Mutants of a minibinder designed against a putative pterin-4-alpha-carbinolamine dehydratase

The target is a putative pterin-4-alpha-carbinolamine dehydratase from Ulvibacterium, or possibly one domain of it.

Target sequence: MEKLSERTITERLEKFERWQYKDGAIEANFTFKDFREAFSMMTHIAFECEAHNHHPDWTNVYNSLKIRLNTHDAGGVTEKDFQLAHSIEEIIL

Starting binder sequence: MKKFFKGMTPEEFMEEAAKRVLEASGNEEAKTINVSVEEFLKIIEEVGKELGFDSPEEAKEYFLEFFEELREEYRKR

Computed backbone of the complex, before any changes:
């Protein structure tokens, strides 16, 4: 799968207002009411990542979750990253 | 041997899984998770096996039912 051009990424991000293109990945930050909610969301997201066979980088601090997506084999952001980002938003939002 | 899970709620499963994920991250007091998604999943699966689920899919189905209840609770707040 080939990486998307920066122009294509920017156009696709018009529909993903919570995500930005940063340092070769698309990145979003989510804030939950407490750690319990954040953990439950992370668990659901992890199951979804396994179903996609595609795994983001993530960082959790208490009630916050940062998610970064790219495709290492492609050296950049691909359609797989956007497909997973959409699925993650369906879980959280 | 599959023991009945009637004394084990999805909340109890989630609490045990969270405890182990935080231990693996080394940040129990700060409640900070630093393990990869892959390691996170391995821990969830290990807890499920210890609690007597026959497969990861069975544990997932059990947990997803709880997720719907939790989401409804949080939306009403």
């Amino acid at each position: 799968m080939e990486k998307l051009s920066e122009r294509t990424i920017t156009e696709r991000l018009e529909k993903f207002e919570r995500w930005q293109y940063k340092d070769g990945a698309i990145e979003a930050n989510f804030t939950f009411k407490d750690f319990r909610e954040a953990f439950s969301m992370m668990t659901h997201i992890a199951f979804e990542c396994e179903a996609h066979n595609h795994h983001p980088d993530w960082t959790n601090v208490y009630n916050s979750l940062k998610i970064r997506l790219n495709t290492h084999d492609a050296g950049g952001v691909t359609e797989k990253d956007f497909q997973l980002a959409h699925s993650i938003e369906e879980i959280i939002l | 041997m599959k023991k009945f899970f009637k004394g084990m709620t999805p909340e109890e499963f989630m609490e045990e899984a969270a405890k182990r994920v935080l231990e693996a991250s080394g940040n129990e007091e700060a409640k900070t998770i630093n393990v990869s998604v892959e390691e996170f999943l391995k821990i969830i699966e290990e807890v499920g096996k210890e609690l007597g689920f026959d497969s990861p899919e069975e544990a997932k189905e059990y947990f997803l039912e709880f997720f719907e209840e939790l989401r409804e609770e949080y939306r009403k707040r």

All structures here are models, and every statement about binding is a prediction drawn from them rather than a measurement.

When K31E and I33V are introduced into the starting binder, the complex is predicted to be tighter. In this binder loop, Glu31 lies against target Phe35 and Tyr62 and pairs its backbone with Tyr62, just as lysine does. Val33 retains isoleucine's packing with target Phe35, Phe39, Met42 and Asn60, but only one of two hydrogen bonds to Asn60. These contacts do not explain the gain. Both mutations are carried forward.

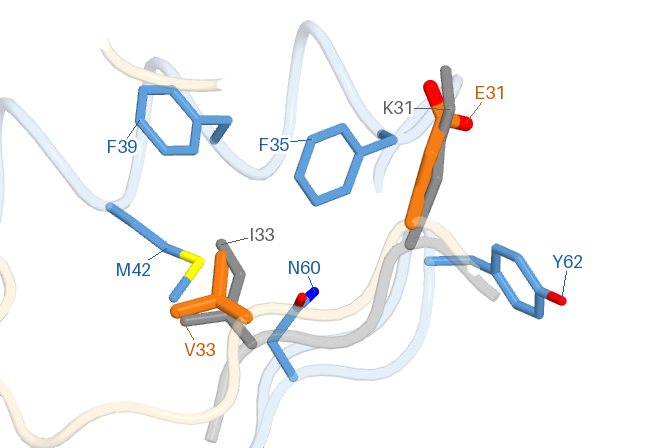
K31E and I33V beside target Phe35, Phe39, Met42, Asn60 and Tyr62, with old side chains gray, new ones orange and target residues blue. Throughout, dashed lines are the polar contacts of just the one model drawn; the text counts only contacts that most of the models share.

With A30I and I44Y in place, the binder is predicted to outperform the running best. Loop residue Ala30 has no steady contact, whereas isoleucine reaches target Tyr62. In the binder's second helix, Tyr44 trades isoleucine's contact with target Phe39 for Thr43 and stays against Phe47. Binder Lys60 also gains a salt bridge with target Glu50. The larger side chains plausibly bury more nonpolar surface, and both are kept.

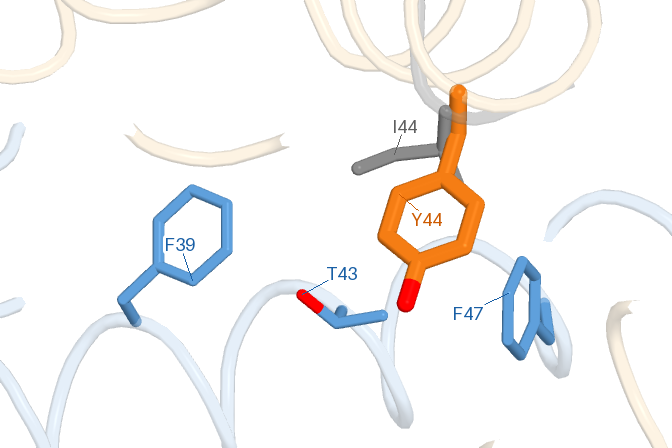
I44Y with target Phe39, Thr43 and Phe47.

For L22F with V33Y, the prediction is greatly reduced binding. Leu22, in the binder's first helix, rests on target Phe35, but phenylalanine makes no lasting contact. Binder Tyr33 touches only target Met42, giving up valine's contacts with Phe35 and Asn60, including the hydrogen bond. One or both rings may be too bulky for a surface that accommodates smaller aliphatic groups.

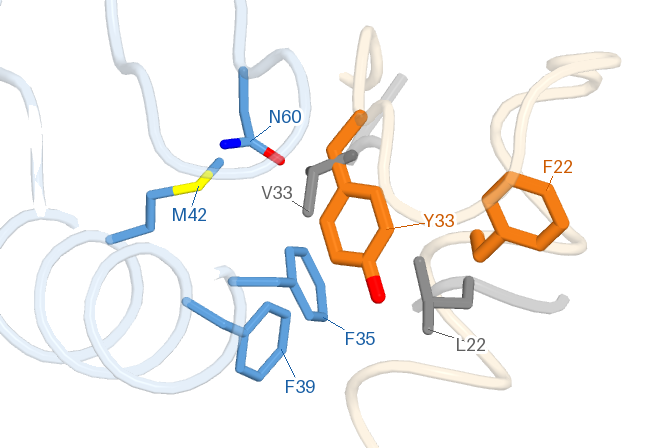
L22F and V33Y with target Phe35, Phe39, Met42 and Asn60.

E31K with F53L has essentially no effect on predicted binding, and neither is retained. Binder Lys31 preserves glutamate's packing with target Phe35 and backbone bond to Tyr62, while binder loop position 53 makes no steady contact with either side chain. The sign of the charge at 31 appears to matter little. The bridge from binder Lys60 to target Glu50 disappears without an evident net cost.

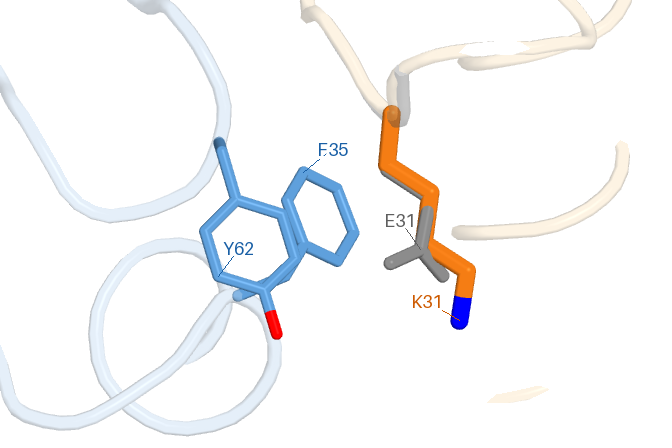
E31K with target Phe35 and Tyr62.

Following I30W and E31S, the modelled complex is much less stable. Binder Trp30 lies against target Phe35 and Arg36 instead of Tyr62. Binder Ser31 keeps the backbone bond and touches target Tyr62, but no longer reaches Phe35. Farther away, binder Tyr74 loses its contacts with target Lys33 and Asp34. A bulky residue beside a shortened one may seat the loop poorly, though their effects cannot be separated.

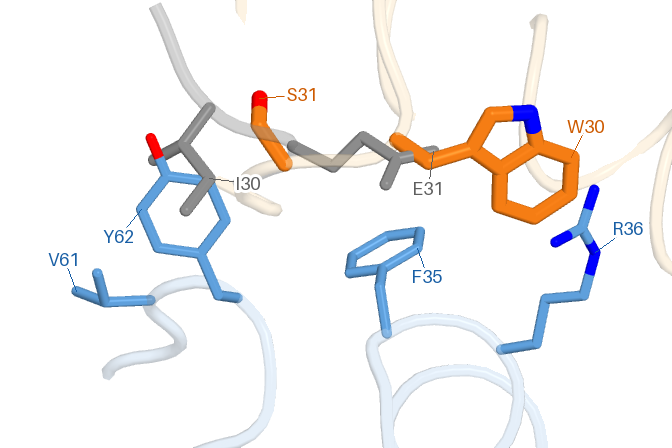
I30W and E31S with target Phe35, Arg36, Val61 and Tyr62.

When F67Q and R77Q are introduced, predicted binding is little different, and the running best stands. Phe67, in the binder's third helix, covers target Ser40, Met41, His44 and Ile91. Glutamine gives up Met41 and Ile91 but hydrogen bonds to His44 and the Ser40 backbone. At the binder's C terminus, Gln77 settles against target Lys33, which arginine only grazes. The new contacts may offset the lost nonpolar packing.

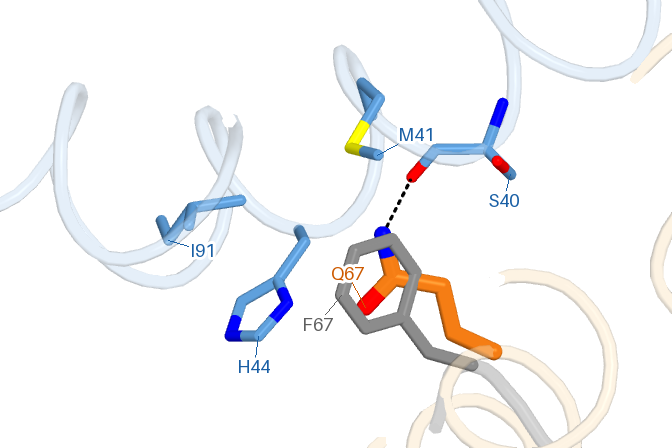
F67Q with target Ser40, Met41, His44 and Ile91.

With F40L and R75A in place, the binder is expected to underperform the running best. Phe40, in the binder's second helix, spans target Phe39, Met42, Thr43, Ala46 and Trp58, whereas leucine reaches only Thr43 and Trp58. In the third helix, Ala75 cannot replace arginine's hydrogen bond to the backbone of target Leu93. Either loss could contribute.

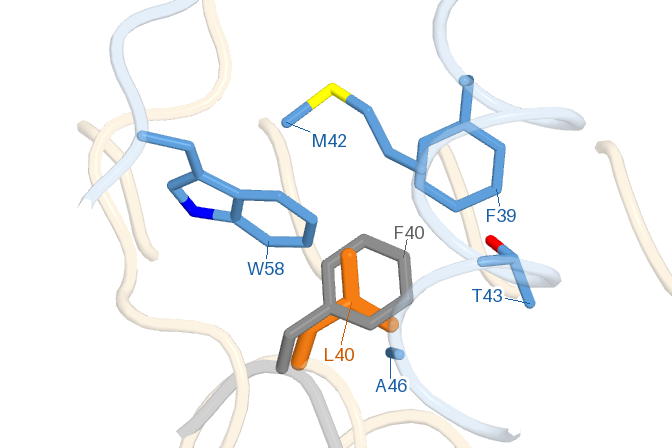
F40L with target Phe39, Met42, Thr43, Ala46 and Trp58.

For T32H with Y44M, the prediction is reduced binding. Binder loop residue Thr32 only brushes the target, and histidine makes firmer contact with target Val61. Binder Met44, however, retains target Thr43 and loses Phe47, suggesting that the flexible chain is a poor substitute for tyrosine's ring. The salt bridge between binder Glu11 and target Arg36 also breaks.

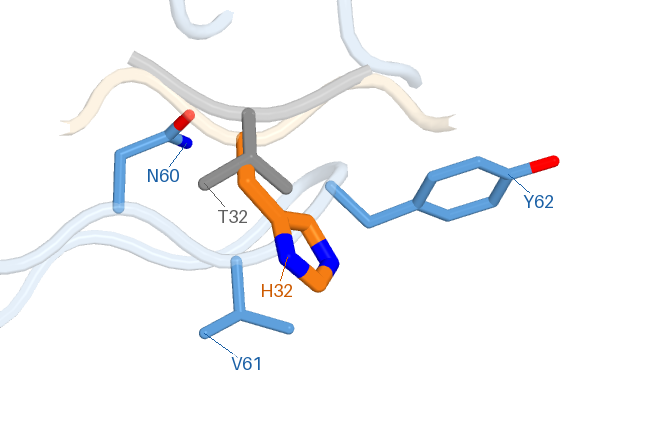
T32H with target Asn60, Val61 and Tyr62.

K2S, A17V and R77Q together improve predicted binding. Binder position 2 has no steady contact before or after. In the first helix, Val17 packs against target Phe39, which alanine scarcely reaches. Binder Gln77 gains packing and a backbone hydrogen bond with target Lys33, and removes a positive charge near that lysine. Both changes are plausible contributors, although R77Q gives no net gain alongside F67Q. All three mutations enter the running best.

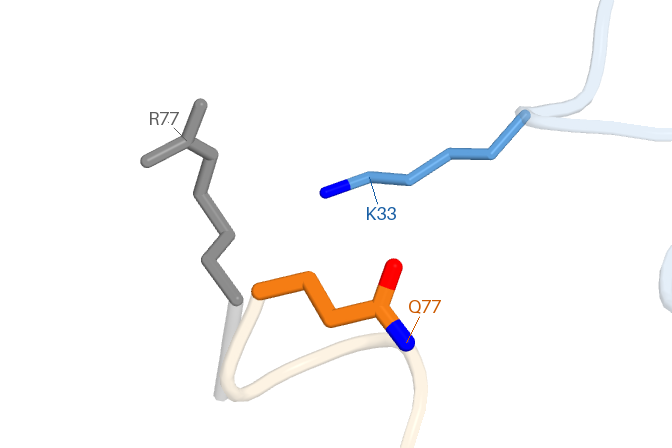
R77Q with target Lys33.

Following V21T and A59R, the complex is predicted to be less stable. In the binder's first helix, threonine still touches target Phe39, but brings a hydroxyl to a nonpolar contact, which may be unfavorable. Position 59, in the third helix, makes no steady contact as alanine or arginine. Binder Met14 and Phe63 both lose target Ser40, and binder Lys60 loses its bridge to target Glu50.

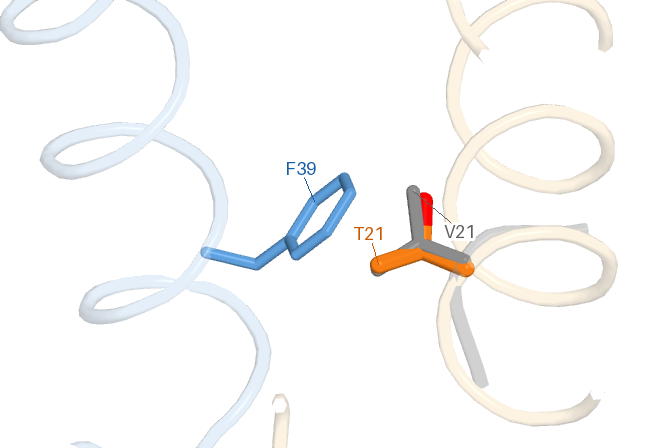
V21T with target Phe39.

When F67V and E73D are introduced, the predicted complex is much weaker. Both sit in the binder's third helix. Val67 only skims target Ser40 and His44 and misses Met41 and Ile91, while Asp73 loses the salt bridge that glutamate makes with target Arg36. Both side chains appear too short, and valine, unlike glutamine, offers no side-chain hydrogen bonds in compensation.

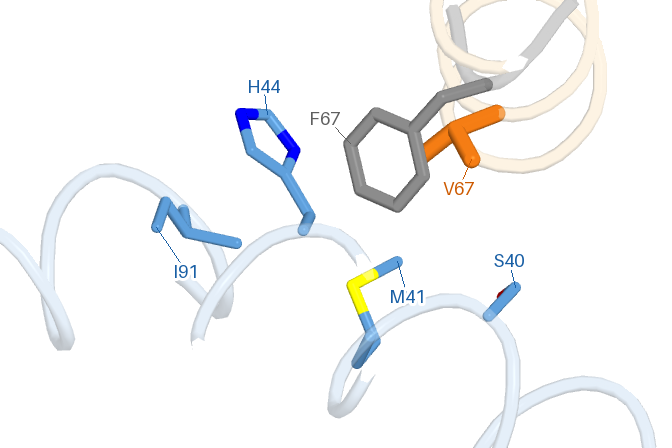
F67V with target Ser40, Met41, His44 and Ile91.

With S36D and L64E in place, the binder is predicted to fall far below the running best. Binder loop position 36 stays at the fringe of target Trp58 with either residue. Leu64, in the third helix, sits against target His44 and Phe47, which glutamate hardly contacts, probably because a carboxylate is costly to bury there. The binder's salt bridges to target Arg36 from Glu73 and to target Glu50 from Lys60 are also lost.

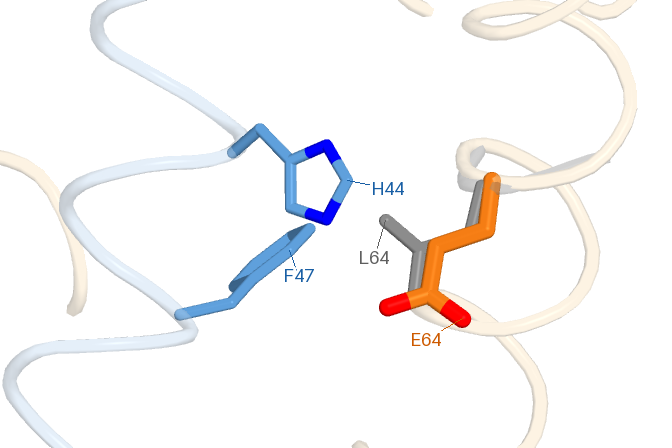
L64E with target His44 and Phe47.

For E31G with F67E, the prediction is sharply reduced binding. Binder Gly31 preserves the backbone bond to target Tyr62, but has no side chain to lay against Phe35 and may loosen the loop. Binder Glu67 contacts and hydrogen bonds to target His44, abandoning Ser40, Met41 and Ile91. Hydrogen bonds are thus present at both sites, which points to lost packing as a likely cause.

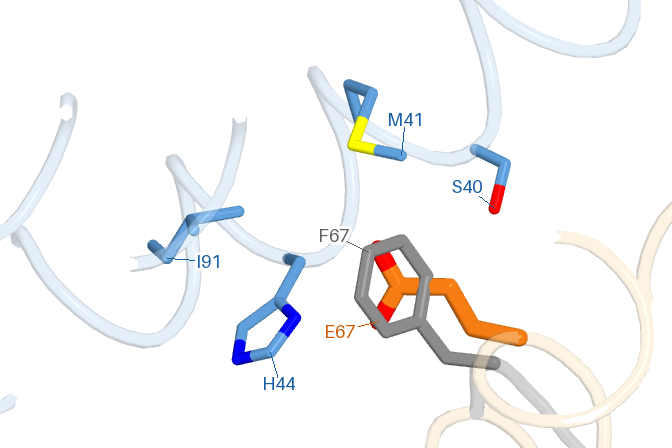
F67E with target Ser40, Met41, His44 and Ile91.

E31R with L70P greatly weakens predicted binding. Binder Arg31 keeps glutamate's contacts and adds packing with target Tyr62. Binder Leu70 is only marginally in touch with target Arg36 and Ser40, so little direct contact is lost with proline. Proline does disrupt helical hydrogen bonding, however, and nearby binder Phe63 and Phe67 lose target Ser40 and Ile91, respectively. Distortion of the third helix is the likelier explanation.

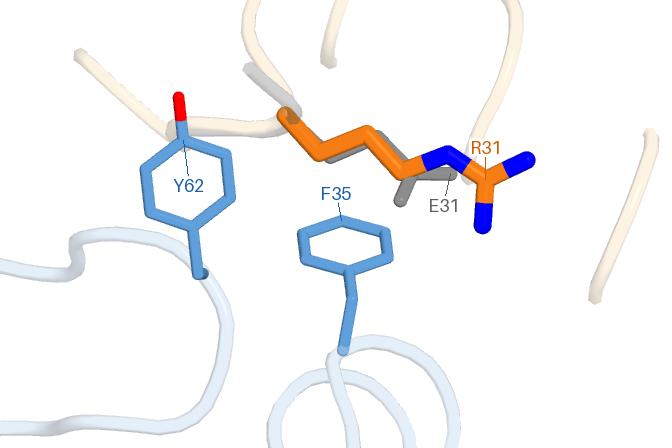
E31R with target Phe35 and Tyr62.

Following V21T, A59R and F67E, the modelled complex is less stable. Binder Thr21 again touches target Phe39, binder Arg59 makes no steady contact, and binder Glu67 holds only target His44 of phenylalanine's four partners. The decline resembles that for V21T and A59R alone, so no large extra cost of F67E is evident. This suggests that glycine contributes to the steeper fall of the E31G and F67E mutant.

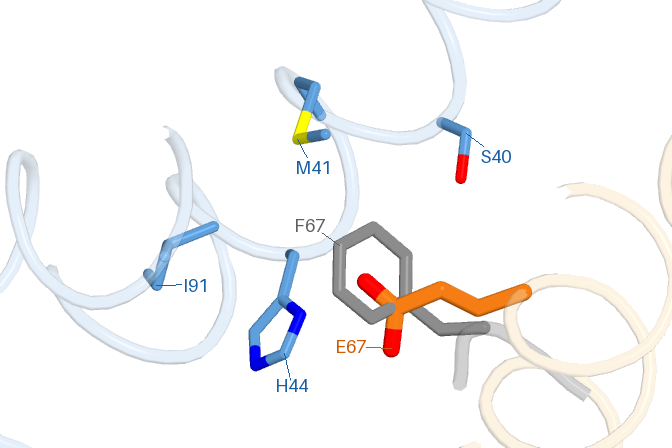
F67E beside target Ser40, Met41, His44 and Ile91.

When V33L, F40Y and L64E are introduced, the complex is predicted to be far weaker. Binder Leu33 keeps valine's packing partners and pairs its backbone with target Asn60. Binder Tyr40 keeps phenylalanine's partners and adds a hydrogen bond to target Thr43. Binder Glu64 loses target His44 and Phe47 altogether. Its presence in two strongly impaired mutants makes it the leading suspect, although binder Leu22 and Ile30 also lose target Phe35 and Tyr62, respectively.

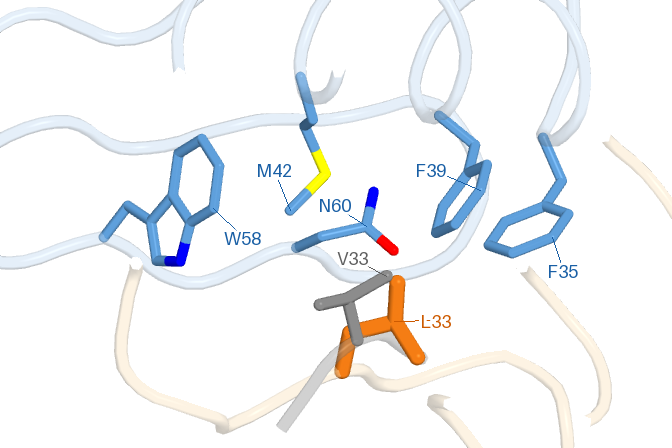
V33L with target Phe35, Phe39, Met42, Trp58 and Asn60.

With E38K, F40L and F66Y in place, the binder roughly matches the running best in predicted binding, and none is adopted. In the second helix, position 38 touches target His55 with either charge, and Leu40 retains target Phe39, Thr43 and Trp58, losing only Ala46. Position 66, in the third helix, remains peripheral to target Arg36. Leucine at 40 therefore seems tolerable here, and the earlier decline with F40L may reflect R75A or the poorer packing in that model.

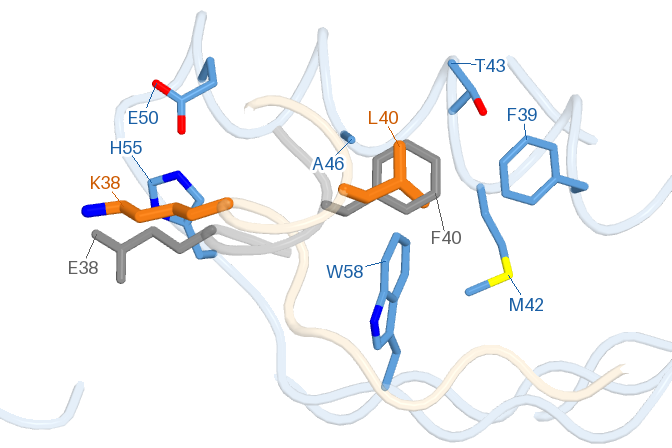
E38K and F40L with target Phe39, Met42, Thr43, Ala46, Glu50, His55 and Trp58.

The overall best design carries K2S, A17V, A30I, K31E, I33V, I44Y and R77Q. It is predicted to bind far better than the starting binder, and its interface is modelled with confidence.

Final binder sequence: MSKFFKGMTPEEFMEEVAKRVLEASGNEEIETVNVSVEEFLKIYEEVGKELGFDSPEEAKEYFLEFFEELREEYRKQ

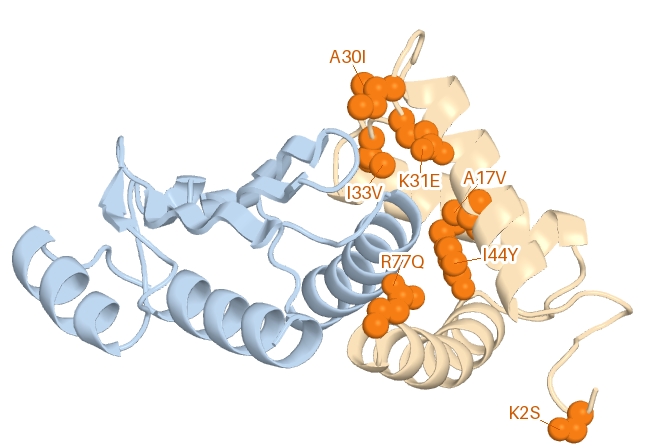
The whole final complex, with the target pale blue, the binder pale orange and side chains that differ from the start as orange spheres.

Because mutations are always combined, preferences at single positions remain inferences. The predictions favor broad nonpolar coverage of the target helix running from Phe35 to Glu50. Target Phe35 and Phe39 are met by binder Met14, Val17, Ala18, Val21, Leu22 and Val33. Binder Val37, Leu41 and Phe40, for which leucine can be tolerated, cover the region around target Ala46 and Trp58. Target His44 and Phe47 appear to suit Phe63 and Leu64, with a ring at binder position 44 also meeting Phe47. At binder position 67, phenylalanine or a hydrogen-bonding glutamine is compatible with the best predicted binding.

Along the target's strand edge, the models favor backbone hydrogen bonds from binder positions 31, 33 and 35 to target Tyr62, Asn60 and Trp58, with isoleucine at 30 and a side chain at 31 long enough to reach target Phe35, of either charge. At the rim, they retain salt bridges from binder Glu11 and Glu73 to target Arg36, hydrogen bonds from binder Tyr74 to target Asp34 and from Arg71 and Arg75 to the target's C-terminal backbone, and a neutral Gln77 beside target Lys33.

The predictions argue most against glutamate at binder position 64 and proline in the third helix. Less cleanly, they disfavor large rings at 22, 30 or 33, very small residues at 31, threonine at 21, methionine at 44, and shortening the side chains at 67 and 73.